The target is a bacterial lipoyl-binding domain-containing protein, modelled with this sequence: MTSTPLLMPQLGNEITEAEVTEWLKQPGDTVEKDELVVIITTTKMSMELEAPAAGKLGEILVPEGELAEVGAALTMIESR

The starting binder is an antibody Fv: VH: EVQLLESGGGLVQPGGSLRLSCAASGFTFSSGAMSWVRQAPGKGLEWVSSITGGGDITYYADSVKGRFTISRDNSKNTLYLQMNSLRAEDTAVYYCARWLYTKSKGGYGIAVWGQGTTVTVSS VL: QAVLTQPASLSASPGASASLTCTLRSGFSVDPFSIYWYQQKPGSPPQYLLRYLSDSKKQQGSGVPSRFSGSKDASANAGILLISGLQSEDEADYYCMIIQGGRRVFGGGTKLTVL

Predicted starting complex, target first:
């Protein structure tokens, strides 16, 4: 079993955090690699994040409406 | 089959109230935001309101803030819009919309709209 | 806040191409935004056409012909919907949309006439 984190991505030189705006999947949902799973938002942009691996979505570590720093895990993808 | 179905539209006098409903099926309703979008006769699309998957966070266009309340009941897969203090400029077709969703049979979709329900505010 | 501007109308001949622009207000860069495109025919709800973020991150709507495609023109700060091989059935209103925080921002729409 392999656990792959979905990380808050680097968003630019001066951006150190973003809000998790919407989760598109629930814990236990099957995801494909590159499938859209969450929307994040800064004051300048919103973007959809893709699953880093195929597997099952794990626990939500950063709920909707909360901030996460660049590099923080937002959830884990559990692969076999 | 992914579906959204609005209801509750009708004719109402200025200052009146109306409650719209939107029944959802074929996708995981609770996992993401739902929106209301309206279109006045002969006009473009105007976003009205959104609510997050858990229902804890709501957003409103300035034109409706303080008069409209969005809500959802995830146990019934239903979205609502309570419209109070209605004005002539609220006359429109009201669409229920979901932008990103997980299909019940697996995979995902990017947008689904309902058929709309018509609200007419007239003396 | 972000504002999207579309020309009100556009005409093109059958078989030709139409390039529909969706310009983001200065102060916001189009580059990080996914541009969502919708087609609306009279009496019907809007129908999703496609999402375009970049050439490697884009999705076509189910059943939407490949002659519909998205792009961006960074110098114009705009998203572009290209419709090639125009058919009479392509006559419709076209809307662009972006997601900004909890908001969905629509352009004013372009009425495409195929003559």
């Amino acid at each position: 079993m392999t656990s792959t984190p979905l990380l808050m991505p680097q968003l630019g030189n001066e951006i150190t955090e973003a809000e998790v705006t919407e989760w598109l999947k629930q814990p236990g949902d099957t995801v494909e690699k590159d499938e859209l799973v969450v929307i994040i938002t800064t004051t300048k942009m919103s973007m959809e994040l893709e699953a880093p691996a195929a597997g099952k979505l794990g626990e939500i570590l950063v709920p909707e409406g909360e901030l996460a720093e660049v590099g923080a895990a937002l959830t884990m993808i559990e692969s076999r | 089959e992914v579906q959204l179905l609005e209801s509750g539209g009708g004719l109402v006098q200025p200052g009146g109230s109306l409650r719209l409903s939107c029944a959802a099926s074929g996708f995981t309703f609770s996992s993401g935001a739902m929106s209301w979008v309206r279109q006045a006769p002969g006009k473009g699309l105007e976003w009205v309101s959104s609510i997050t998957g858990g229902g804890d966070i709501t957003y409103y266009a300035d034109s409706v803030k303080g008069r409209f309340t969005i809500s959802r009941d995830n146990s019934k897969n239903t979205l609502y819009l309570q419209m109070n203090s209605l004005r002539a400029e609220d006359t429109a077709v009201y669409y229920c919309a979901r932008w990103l969703y997980t299909k019940s049979k697996g995979g995902y979709g990017i947008a689904v709209w309902g058929q709309g329900t018509t609200v007419t505010v007239s003396s | 806040q972000a504002v999207l501007t579309q020309p009100a109308s556009l005409s093109a001949s059958p078989g030709a191409s139409a390039s529909l622009t969706c310009t983001l207000r200065s102060g916001f860069s189009v580059d990080p935004f996914s541009i969502y495109w919708y087609q609306q025919k009279p009496g019907s709800p809007p129908q999703y056409l496609l999402r375009y973020l970049s050439d490697s991150k884009k999705q076509q709507g189910s059943g939407v012909p490949s002659r519909f495609s998205g792009s961006k023109d960074a110098s114009a700060n705009a998203g572009i919907l290209l419709i090639s091989g125009l058919q009479s059935e392509d006559e419709a209103d076209y809307y662009c949309m972006i997601i900004q925080g909890g908001r969905r921002v629509f352009g004013g729409g372009t009425k495409l006439t195929v003559l």

The site spans several strands and loops of the target, mixing acidic residues such as E22, E48 and E64 with the nonpolar L24, L36, I39 and M45. Binder residues are marked HC (heavy chain) or LC (light chain), unmarked residues belong to the target, and numbering is sequential along each chain rather than following an antibody scheme. All structures and binding outcomes here are computed, not measured.

Round 1 tests HC Y108H, replacing a CDR-H3 tyrosine that rests against E35. In silico, the swap should lower affinity sharply. The variant cannot be placed reliably on the target, but the smaller, more polar ring may cover this surface less well.

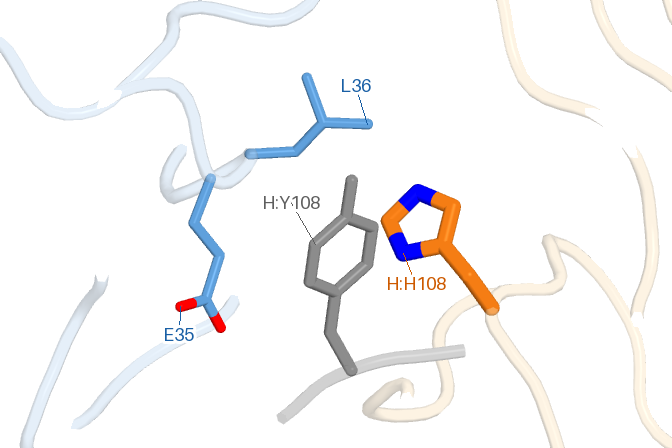
HC Y108H near target E35 and L36, laid onto the earlier pose, with the old side chain gray, the new one orange and target residues blue. Here and below, any dashes link polar atoms that lie close in one sampled model; only those that persist from model to model count as bonds in the text.

Round 2 makes HC S31A in CDR-H1, where the serine hydrogen-bonds to the L24 backbone and touches K25 and Q26. According to the structural model, binding decreases. No dependable pose emerges, though loss of the hydroxyl is a plausible cause.

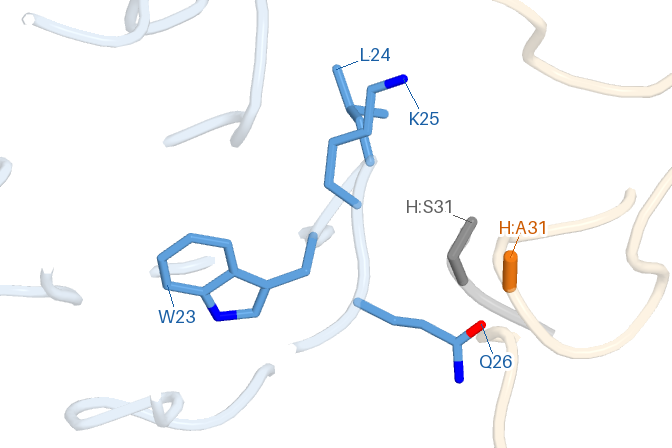
HC S31A near target W23, L24, K25 and Q26.

Round 3 replaces the same hydrogen-bonding serine through HC S31V. With valine in place, predicted binding is much weaker than for the running best. Its contacts are uncertain, but valine lacks the hydroxyl and its branched side chain may crowd the target backbone.

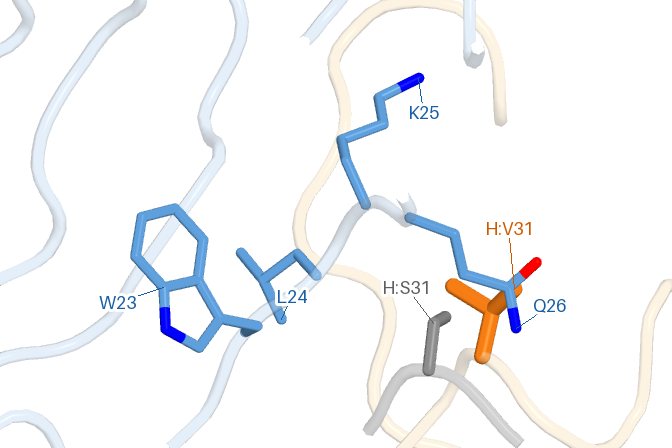
HC S31V laid onto the earlier pose, near target W23 to Q26.

Round 4 introduces LC I99L at a CDR-L3 isoleucine lying against I39. Computed binding worsens, and the pose is unresolved. Since the side chains are isomers, shape probably matters here as well as hydrophobicity.

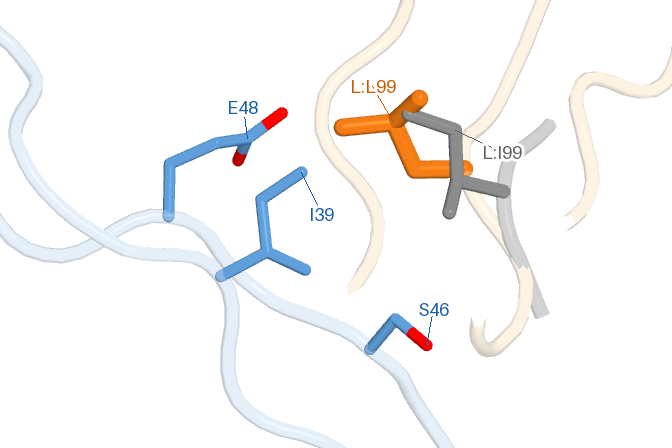
LC I99L near target I39, S46 and E48.

Round 5 pairs LC F33Y with LC R104H; the phenylalanine touches M45, and the arginine forms a salt bridge with E22. Swap in both and the model predicts a far weaker binder, with no trustworthy placement. Mostly neutral histidine would likely forfeit the bridge, and the added hydroxyl may suit methionine poorly, but the effects cannot be separated.

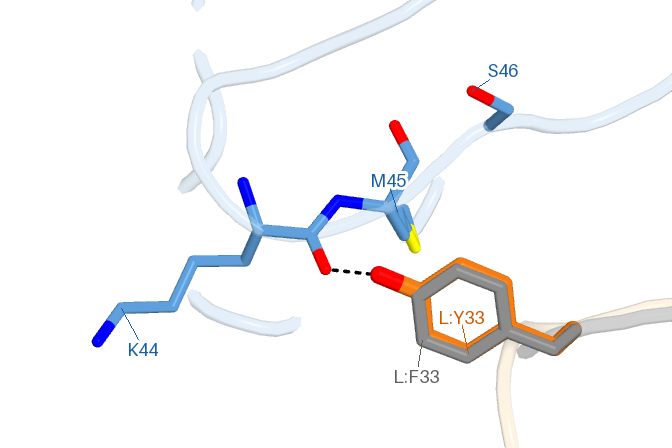
LC F33Y near target K44, M45 and S46.

Round 6 tries HC G32S at a CDR-H1 glycine that only grazes W23. In silico, affinity should fall steeply. The geometry is uncertain, but this position may lack room for a side chain or need glycine's backbone freedom.

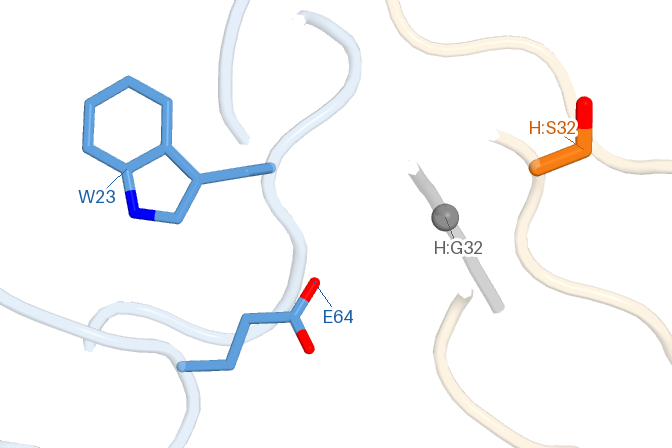
HC G32S laid onto the earlier pose, near target W23 and E64.

Round 7 returns to the tyrosine against E35 with HC Y108N. The structural model indicates decreased binding and settles on no clear pose. Both asparagine and histidine may lack the breadth of tyrosine, although size alone cannot explain why the smaller asparagine costs less.

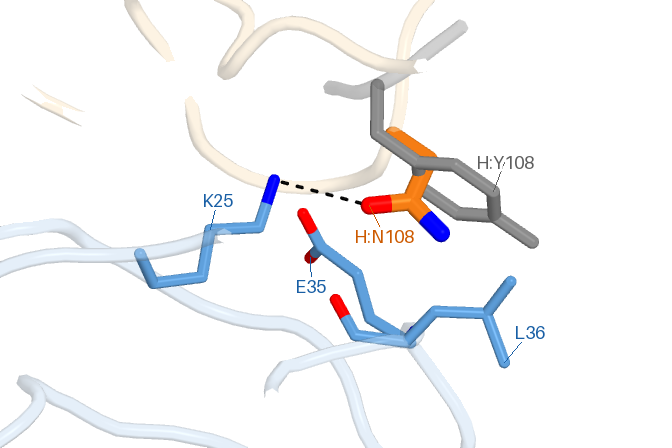
HC Y108N near target K25, E35 and L36.

Round 8, HC S31G, removes the side chain that bonds to the L24 backbone. With glycine in place, modelled binding is far weaker than for the running best, still the starting design. The pose is again unreliable, but all three replacements lack the hydroxyl, suggesting that its hydrogen bond matters.

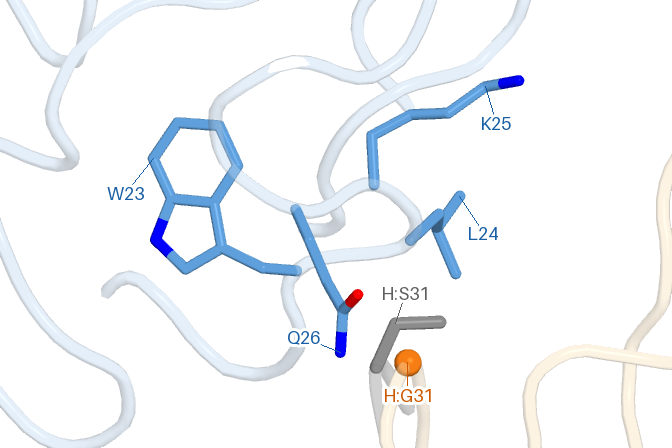
HC S31G laid onto the earlier pose, near target W23 to Q26.

Round 9 combines LC L53Q in CDR-L2 with LC Q100F in CDR-L3. The leucine has no lasting target contact, and the original glutamine only brushes S46. Predicted binding improves greatly, making this the running best. LC Q53 still has no consistent partner, whereas LC F100 lies across T43, K44 and M45. Elsewhere, HC Y59 gains a hydrogen bond to the T21 backbone and HC A33 loses contact with E22. Burial of the ring against the loop is a likely contributor, though neither swap is tested alone.

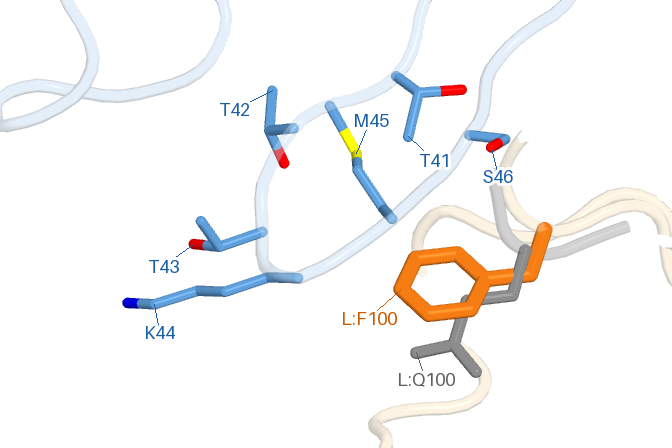
LC Q100F near target T41 to S46.

Round 10 makes HC Y101K and HC Y108F in CDR-H3. In the running best both tyrosines touch L36, and HC Y101 also meets L24 and hydrogen-bonds through its backbone to K25. These swaps yield a much weaker predicted binder. HC K101 touches only E35, while HC F108 keeps L36; the LC R51 salt bridge to E48 and the LC F100 contact with T43 disappear. Uncovering the leucines may be costly, but the lost hydroxyl at HC 108 could also contribute.

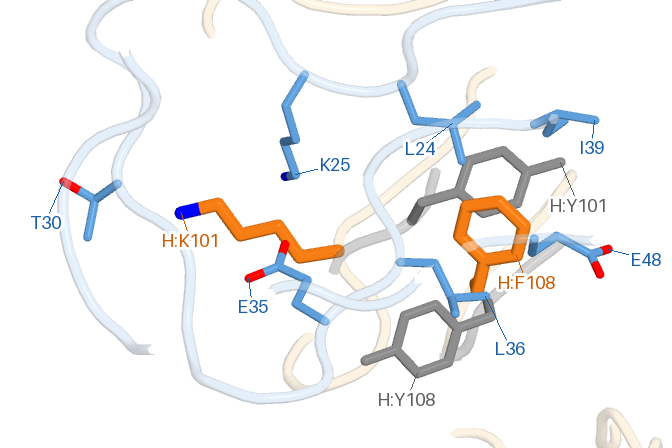
HC Y101K and HC Y108F near target L24, K25, E35, L36 and E48.

Round 11 tests LC P32G at a CDR-L1 proline resting on M45. In silico, the swap should raise affinity, and it is carried forward. The glycine backbone hydrogen-bonds to that of S46, LC Q53 now reaches M47, and LC F100 loses K44. Replacing proline frees an amide hydrogen and loosens the loop, which probably lets the backbones pair.

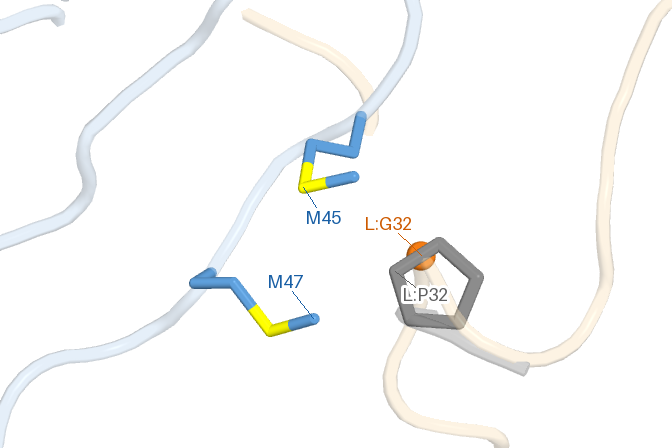
LC P32G near target M45 and M47.

Round 12 makes HC T28N at a CDR-H1 threonine with no persistent target contact. According to the structural model, binding is essentially unaffected, so the running best stands. The asparagine skims Q26 and D29, probably too lightly to matter, while HC S31 gains contact with K25 and HC Y101 loses L36.

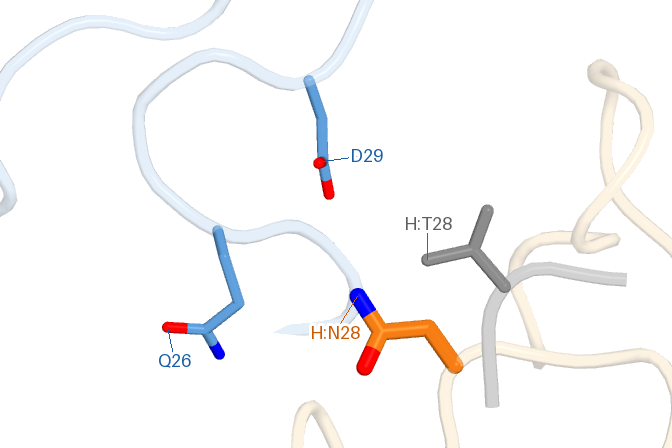
HC T28N near target Q26 and D29.

Round 13 introduces LC G101Q in CDR-L3, where the glycine backbone hydrogen-bonds to T41 and S46. With glutamine in place, expected binding is about the same, and the swap is not kept. The bond to S46 survives, while the side chain leans on T41 and bonds to the T42 backbone. LC F100 trades T41 for K44, and LC R51 presses against E48. The gains apparently offset the lost T41 interactions.

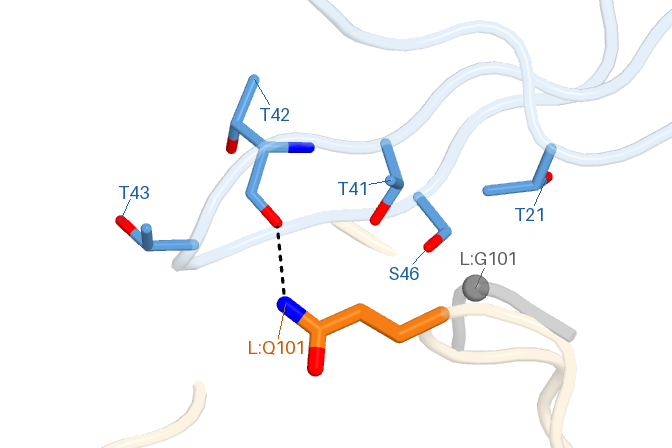
LC G101Q near target T21, T41, T42, T43 and S46.

Round 14 applies LC F100H to the ring now covering T41 and M45. Computed binding worsens. Histidine makes only glancing contacts with T41, T42, T43, M45 and S46, suggesting that this patch prefers a larger, less polar ring.

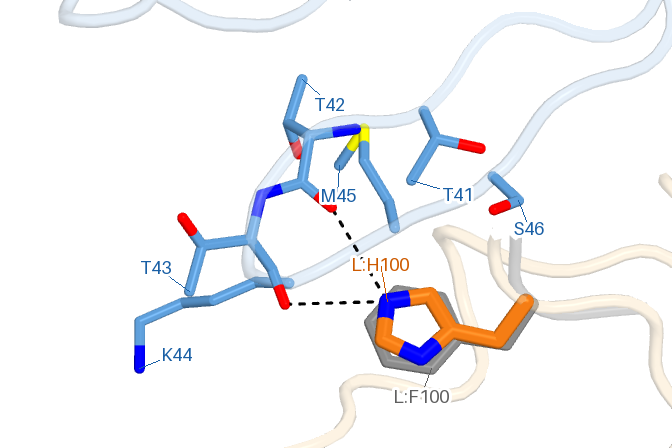
LC F100H near target T41 to S46.

Round 15 tries HC G55R at a CDR-H2 glycine with no regular partner on the target. Swap in arginine and the design becomes a stronger predicted binder and the running best. HC R55 lies along P63 and E64, forms hydrogen bonds with E64 involving each residue's backbone, and makes a salt bridge with E66. The backbones of HC G54 and HC S31 gain bonds to E64 and Q26 respectively, and LC F100 regains K44. A long, positive side chain appears well matched to this acidic stretch.

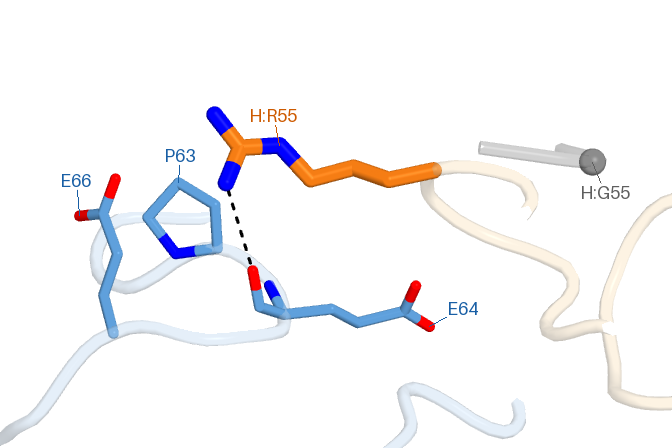
HC G55R near target P63, E64 and E66, with the old binder laid onto the new pose.

Round 16 makes LC Q53W at the glutamine touching M47. In silico, affinity should hardly change, and the glutamine stays. Tryptophan reaches both M45 and M47, and HC T102 gains a hydrogen bond to E35, but LC F100 loses K44, so the changes may cancel.

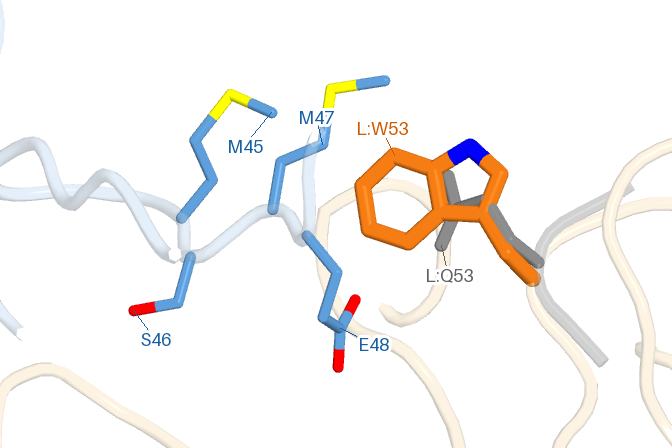
LC Q53W near target M45, S46, M47 and E48.

The overall best carries HC G55R, LC P32G, LC L53Q and LC Q100F, and is predicted to bind far better than the starting design: VH: EVQLLESGGGLVQPGGSLRLSCAASGFTFSSGAMSWVRQAPGKGLEWVSSITGGRDITYYADSVKGRFTISRDNSKNTLYLQMNSLRAEDTAVYYCARWLYTKSKGGYGIAVWGQGTTVTVSS VL: QAVLTQPASLSASPGASASLTCTLRSGFSVDGFSIYWYQQKPGSPPQYLLRYQSDSKKQQGSGVPSRFSGSKDASANAGILLISGLQSEDEADYYCMIIFGGRRVFGGGTKLTVL

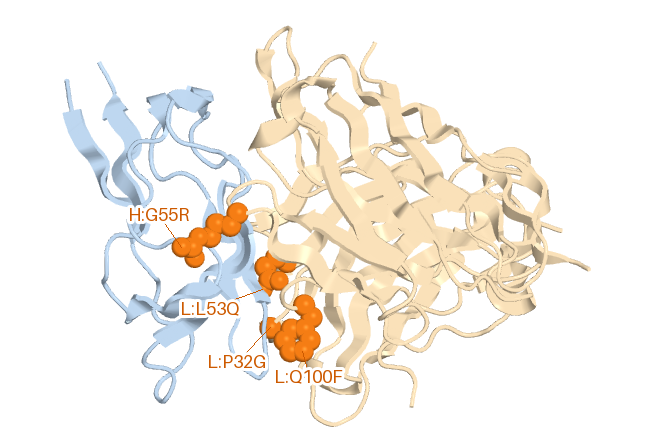
The final complex, with the target pale blue, the binder pale orange and side chains that differ from the start as orange spheres.

Against this target, the predictions favor positive side chains facing the glutamates: HC R55 at E64 and E66, LC R104 at E22, and LC R51 at E48, where LC S34 and LC Y36 add hydrogen bonds. Of these, only HC R55 is tested alone. They also favor well-shaped nonpolar contacts, with isoleucine at LC 99 against I39 and phenylalanine at LC 100 across T41 to M45, beside LC F33. Close approaches to the target appear to need small residues: glycine at LC 32 for backbone pairing with S46, glycine at HC 32, and serine at HC 31, whose hydroxyl bonds to D29 in the final model.

The predictions argue against removing that hydroxyl, putting smaller polar residues at HC 108 or LC 100, or replacing the tyrosines at HC 101 and HC 108 together. They likewise disfavor pairing LC F33Y with LC R104H. The extra contacts offered at HC 28, LC 53 and LC 101 leave computed binding about level, so touching more of the target is not sufficient by itself.